Nanobody design against a Pseudomonadaceae metal ABC transporter ATPase

The target was a metal ABC transporter ATPase from Pseudomonadaceae, possibly a single domain of it.

Target sequence: MTLGELVRLAEAGQVRALEVVSLPGSHYLVRAQLAERCLTLHDARGSSAHLRSTGEVRELLGNWPVLQKLPCTLVQHVAQDEACAVRSGPIEPLRMPFRLGAA

Starting nanobody: EVQLVESGGGLVQAGGSLRLSCAASGRTSSINDVGWFRQAPGKERTFVARIFLRDGDTYYADSVKGRFTISRDNAKNTVYLQMNSLKPEDTAIYYCAALTYDRYGVVNYYWGQGTQVTVSS

Co-folded model of the target and the binder:
Amino acid sequence: MTLGELVRLAEAGQVRALEVVSLPGSHYLVRAQLAERCLTLHDARGSSAHLRSTGEVRELLGNWPVLQKLPCTLVQHVAQDEACAVRSGPIEPLRMPFRLGAA
Amino acid sequence: EVQLVESGGGLVQAGGSLRLSCAASGRTSSINDVGWFRQAPGKERTFVARIFLRDGDTYYADSVKGRFTISRDNAKNTVYLQMNSLKPEDTAIYYCAALTYDRYGVVNYYWGQGTQVTVSS
């Protein structure tokens, strides 16, 4: 889903909440939670939009009032040193509130 | 732990009006927004209207814009859906839902039991 589609879905009341998902290597994805599905934000090329910081997420999304009103949760995987990638089995991510607009 | 109780449903003639109420109790301070949804027999539950409690902004499905109005009474923890110019296709069970968002970033979604609205032609 593109940013324009996300905004339109949110304005149509179909987006319940947003997730900002922290990935290994200082990458972030944006997911939208709908009633029965979860959609990932894609760039103009149709690939998942990989953002390099939470500040970049705020710059991308924070100018849309409807998105600022939605619950937004930062989902962080427990950090592991990629050089020591010994973690096996599921790791429950940390969840915390995330504000899209300036405090 | 939010509980929602809908009321105000019933039988009404096409072109008529009805006002639904959604009373919230429990941990109501964590409610981010309240919405109305409806489900016709054999169909999926669909969005009708949503109100954000912090600023009072409202959003509507295209099928009800101009006919339905969602509003709130801050003092009573109650959200209303004023339904005007009702059509037979508005016939459904109407549910209110509350989306909660706490200081820990936890999101939960709570449903009422529903109230039947029937619009006769």

The site comprised target residues Ala12 to Ala17, Ala35 to Arg37, Lys69 to Thr73 and Arg95 to Phe98, mostly loop and strand. Numbering is sequential along each chain and follows no antibody scheme. All structures and binding effects here were predicted by computation, and none was measured. Each variant was compared with the parent sequence, the best design up to that point.

G105N was predicted to impair binding severely. In the nanobody's CDR3, the backbone of Gly105 had hydrogen-bonded to target Thr73, and the variant could not be docked reliably. Such a close backbone approach may leave little room for a side chain.

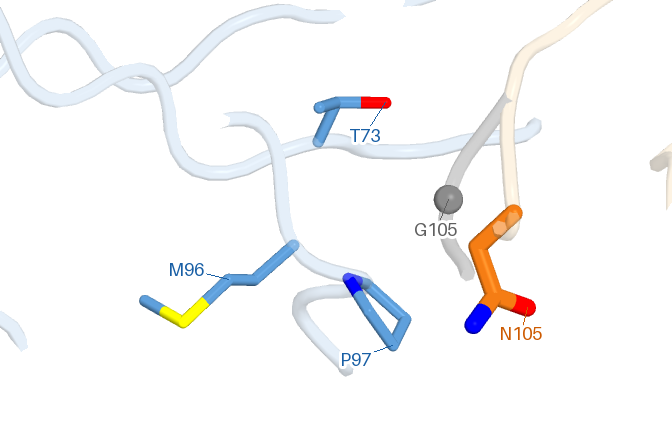
G105N near target Thr73, Met96 and Pro97, with the old residue gray, the new one orange and the target blue. Each close-up shows one of several predicted models, with close polar atoms joined by dashes; some don't hold up in repeat predictions, and the text doesn't count them.

R50Q/Y101I sharply decreased predicted affinity. Arg50 in CDR2 had hydrogen-bonded to the backbone of target Val15 and Arg16. Tyr101 in CDR3 had rested against target Pro71, Cys72 and Pro97, with hydrogen bonds to the Cys72 and Phe98 backbone. No dependable pose emerged, and either change could have been responsible.

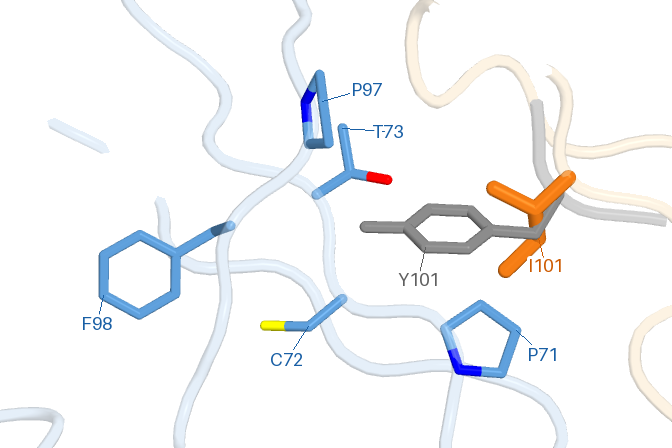
Y101I overlaid on the parent pose, with target Pro71, Cys72 and Pro97.

R50N/R54K was predicted to bind far more weakly, and its placement was uncertain. The nanobody's Arg54, also in CDR2, had no lasting target contact. Suspicion therefore fell on Asn50, probably too short to reach the backbone that arginine had bonded to, though it was not tested alone.

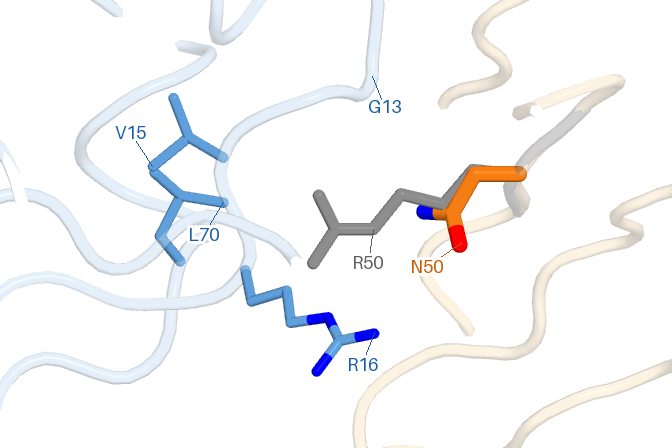
R50N overlaid on the parent pose, with target Val15 and Arg16.

With Y101R, predicted affinity fell steeply. The complex could not be modelled with confidence. A flexible, charged chain was probably a poor substitute for a flat ring lying against the target's prolines.

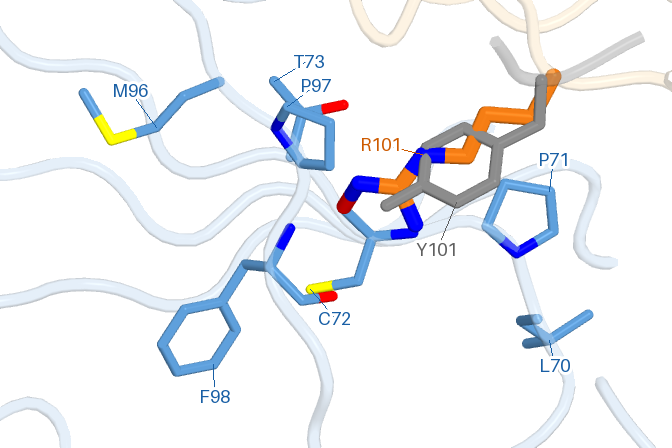
Y101R beside target Pro71, Cys72, Pro97 and Phe98.

Y104L was predicted to impair binding. Tyr104 in CDR3 had only grazed target Arg95, Met96 and Pro97, yet the leucine variant had no reliable pose. Those slight contacts did not explain the loss.

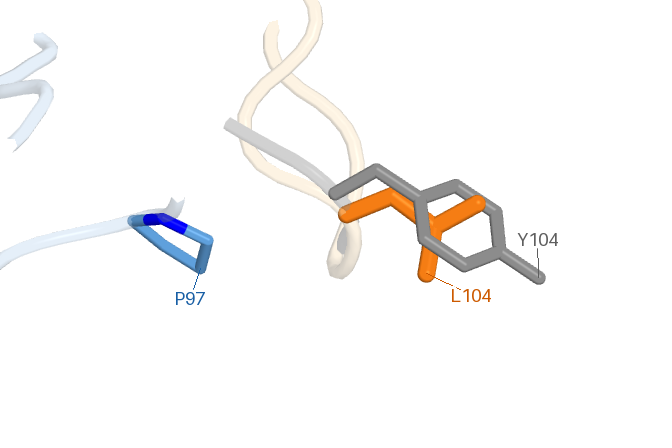
Y104L beside target Pro97.

F52H was predicted to bind much more weakly. Phe52 in CDR2 had lain against target Lys69 and Leu70, and no convincing arrangement was found with histidine. The smaller, more polar ring likely suited leucine and the hydrocarbon stem of lysine less well.

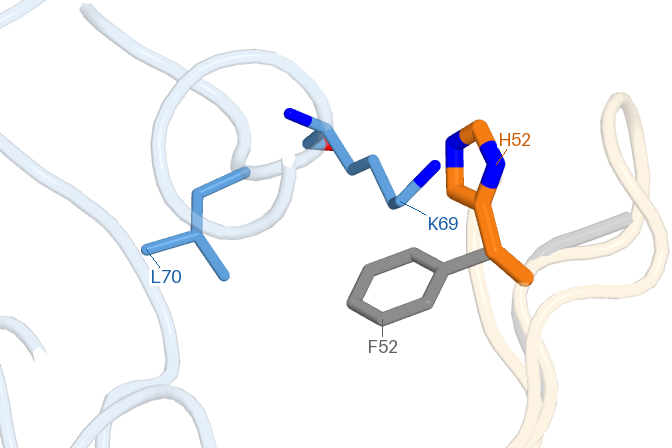
F52H overlaid on the parent pose, with target Lys69 and Leu70.

R50F/F52Q/Y101V brought a large decrease in predicted affinity. It removed the nanobody's hydrogen-bonding arginine along with the rings that had met target Leu70 and Pro71. The binding mode was unresolved, and the loss could not be divided among the changes.

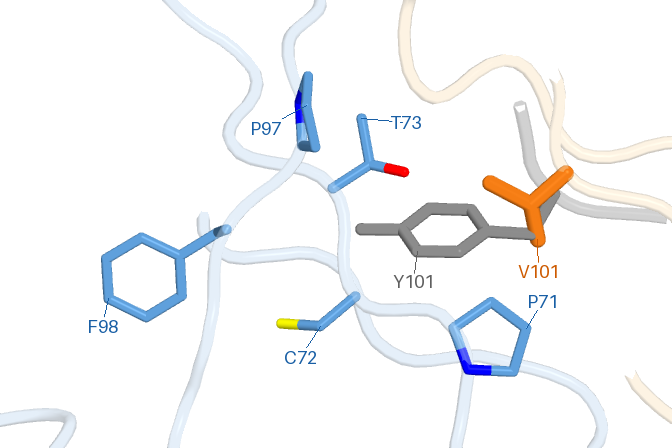
Y101V overlaid on the parent pose, with target Pro71, Cys72 and Pro97.

N32S/R50F/Y101R was predicted to impair binding heavily, leaving no trustworthy pose. Asn32 in CDR1 had hydrogen-bonded to the backbone of target Lys69 and leaned on Pro71. Since Y101R alone had produced a large predicted loss, this said little about serine at 32.

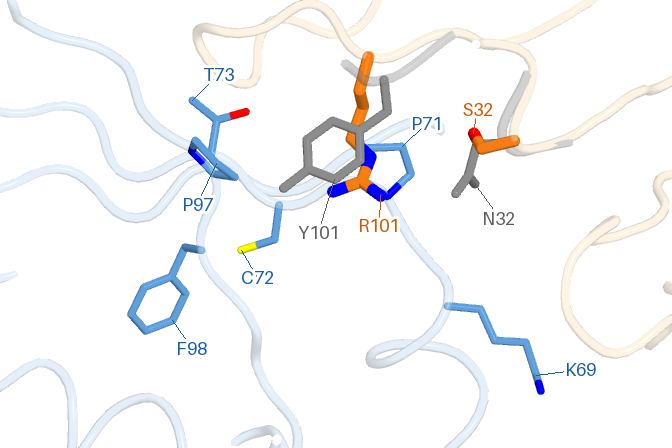
Y101R and N32S overlaid on the parent pose, with target Lys69, Pro71 and Pro97.

For R50E, predicted affinity decreased greatly, and the nanobody's position was ill defined. Arginine can donate hydrogen bonds to backbone carbonyls, whereas glutamate cannot and would tend to repel them. This single change supported a need for a long donor at nanobody position 50.

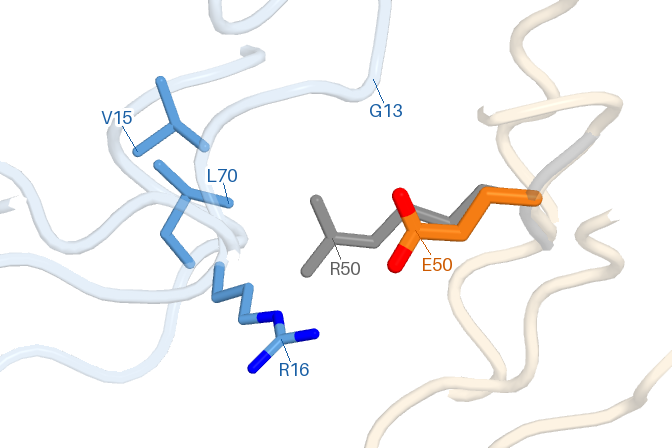
R50E overlaid on the parent pose, with target Gly13, Val15 and Arg16.

Y109L was predicted to improve binding. Leu109 in CDR3 sat against target Arg16, as tyrosine had, while the nanobody's Val107 gained contact with target Pro71. The smaller side chain may have let the loop settle closer. This variant became the parent sequence.

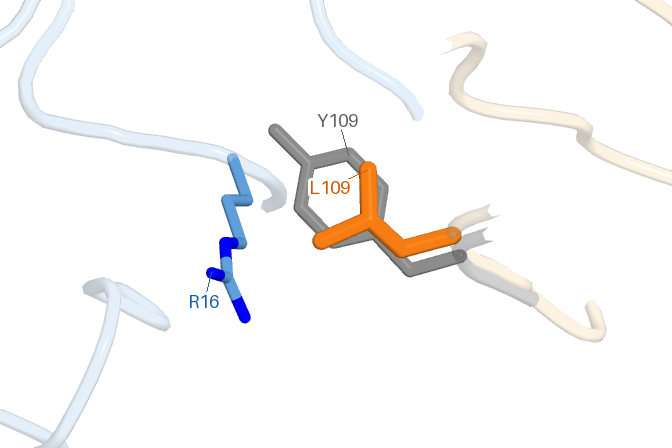
Y109L beside target Arg16.

D33S/F52N/G105P was predicted to bind far more weakly and gave no credible complex. Asp33 in CDR1 had merely brushed target Pro71. The other changes seemed likelier causes, since asparagine removed the nonpolar ring at 52, and proline both constrained the backbone facing target Thr73 and removed its amide hydrogen.

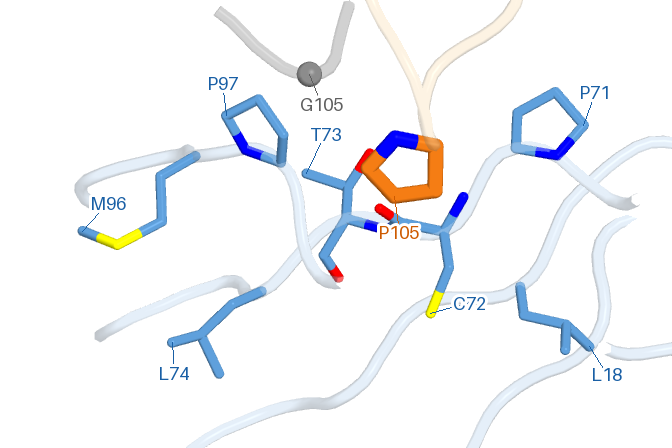
G105P overlaid on the parent pose, with target Cys72, Thr73 and Pro97.

Y59D caused a steep drop in predicted affinity. Tyr59 in CDR2 had packed against target Glu11 and Val66, and the variant's pose was left in doubt. Aspartate plausibly brought an unfavorable negative charge near Glu11.

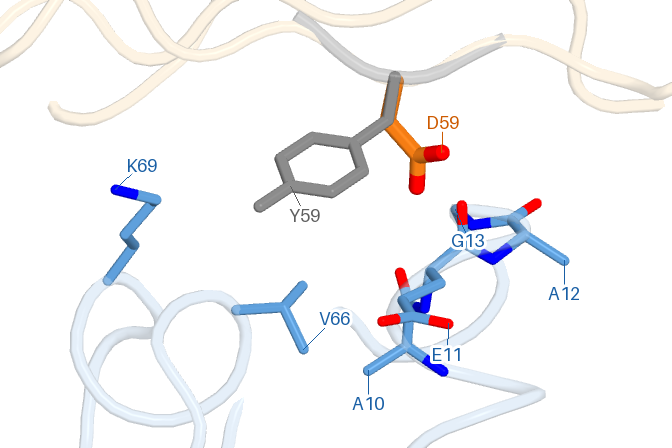
Y59D overlaid on the parent pose, with target Glu11, Val66 and Lys69.

N32Y/Y104G/L109S was predicted to bind more tightly. Tyr32 kept the hydrogen bond to the target's Lys69 backbone and spread its packing across Lys69, Leu70 and Pro71. Ser109 replaced nonpolar contact with a hydrogen bond to target Arg16, while Gly104 remained peripheral. In the nanobody framework, Phe37 reached target Ala35, Phe47 reached Gln14, and Arg45 formed a salt bridge with Glu36. Tyr101 lost its bond to target Phe98, and Val107 its contact with Pro71. No change could be credited alone, and all three passed into the new parent sequence.

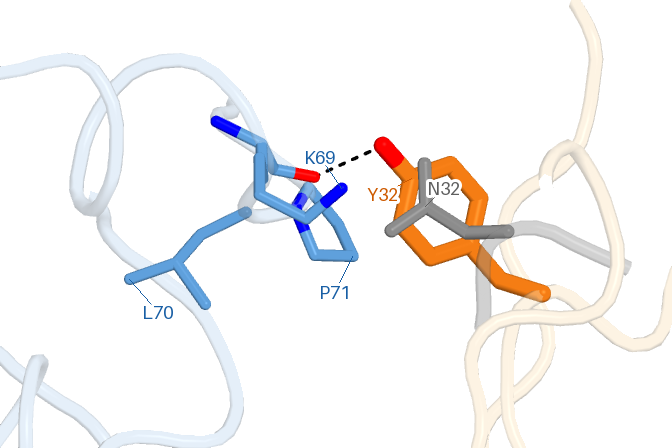
N32Y beside target Lys69, Leu70 and Pro71.

Y32F/R54E was predicted to impair binding greatly, with no well-supported pose. Phenylalanine lacks the hydroxyl that probably linked Tyr32 to the target's Lys69 backbone. Arg54 had no persistent contact, which pointed toward the missing hydroxyl, but an effect of glutamate could not be excluded.

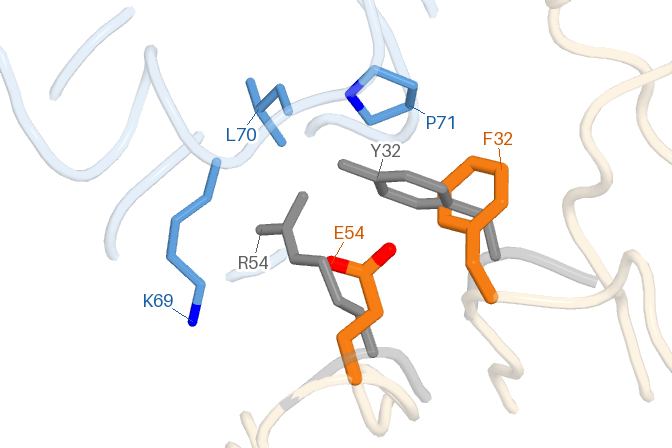
Y32F and R54E, with target Lys69, Leu70 and Pro71.

With R54D/Y59Q, predicted affinity increased. Asp54, like the arginine, had no stable partner. Tyr59 had by then rested on target Val66 and Lys69, whereas Gln59 only skimmed Gly13. The nanobody's Phe37 gained contact with target Arg16, and Phe47 exchanged its packing on Gln14 for a backbone hydrogen bond. Against this, Arg50 lost its bond to target Val15, and Glu44 came near the like charge of target Glu36. These shifts did not clearly explain the gain, although they suggested that Y59D had suffered from more than losing a ring. Both changes joined the parent sequence.

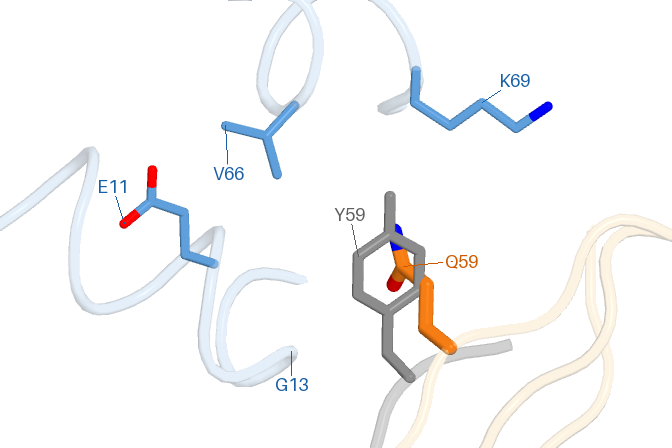
Y59Q near target Glu11, Gly13, Val66 and Lys69.

L99Q/G105Q was predicted to bind much more weakly. Leu99 in CDR3 had spanned target Arg16 and Pro71. Gln99 still lay against Arg16 and hydrogen-bonded to its backbone, but gave up Pro71. Gln105 lost the bond to target Thr73 and made only a glancing contact with Pro97. The nanobody's Arg50 regained its bond to Val15, and Phe47 reverted to packing on Gln14. The loss was consistent with a need for glycine at 105, though Gln99 may have contributed.

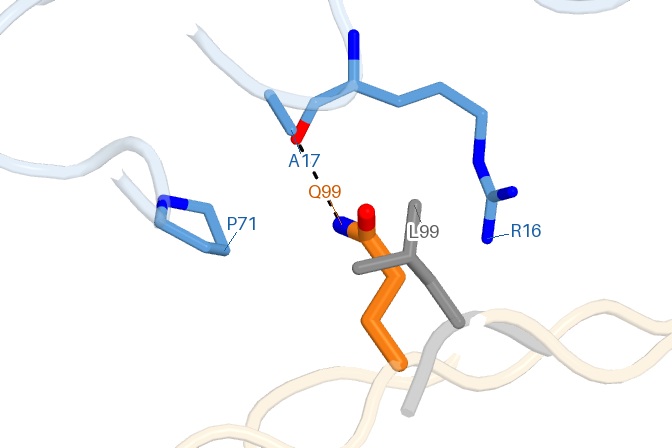
L99Q beside target Arg16, Ala17 and Pro71.

The best design was the R54D/Y59Q variant, carrying N32Y/R54D/Y59Q/Y104G/Y109S relative to the start. It was predicted to bind far more tightly than the starting nanobody, with a confidently modelled interface.

Final nanobody: EVQLVESGGGLVQAGGSLRLSCAASGRTSSIYDVGWFRQAPGKERTFVARIFLDDGDTQYADSVKGRFTISRDNAKNTVYLQMNSLKPEDTAIYYCAALTYDRGGVVNSYWGQGTQVTVSS

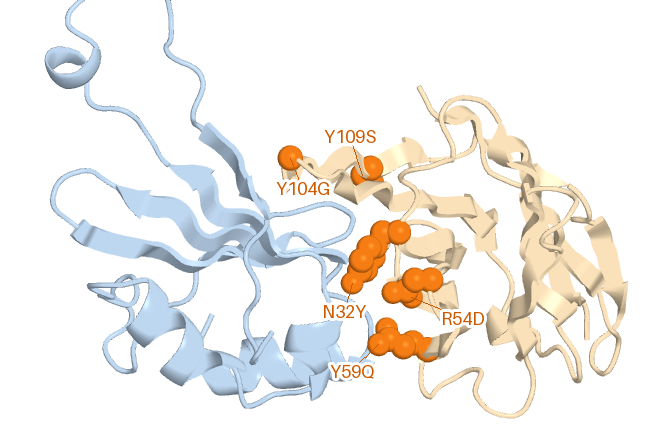
The final complex, with the target pale blue, the nanobody pale orange and side chains that differ from the start as orange spheres.

The predictions favored a binder that covered the target's Lys69 to Thr73 stretch with nonpolar packing and hydrogen bonds to its backbone. On the nanobody, this meant tyrosine at 101 against Pro71, Cys72 and Pro97, phenylalanine at 52 against Lys69, and glycine at 105 beside Thr73. Tyr32 and Leu99 also covered Pro71, though neither was tested alone. Position 50 favored arginine, a long donor that finally bonded to the target's Gly13 backbone. At 109, leucine or serine suited target Arg16, and the ring was dispensable.

Other modelled contacts were never varied. The nanobody's Asp55 and Asp57 paired with target Lys69, Arg45 with Glu36, and Glu44 with Arg37, while Phe37, Phe47 and Trp111 packed around the target's Ala12 to Arg16 stretch and Ala35. The predictions argued against acid at nanobody position 50 or 59, polar replacements for Phe52, arginine at 101, leucine at 104 and added bulk at 105.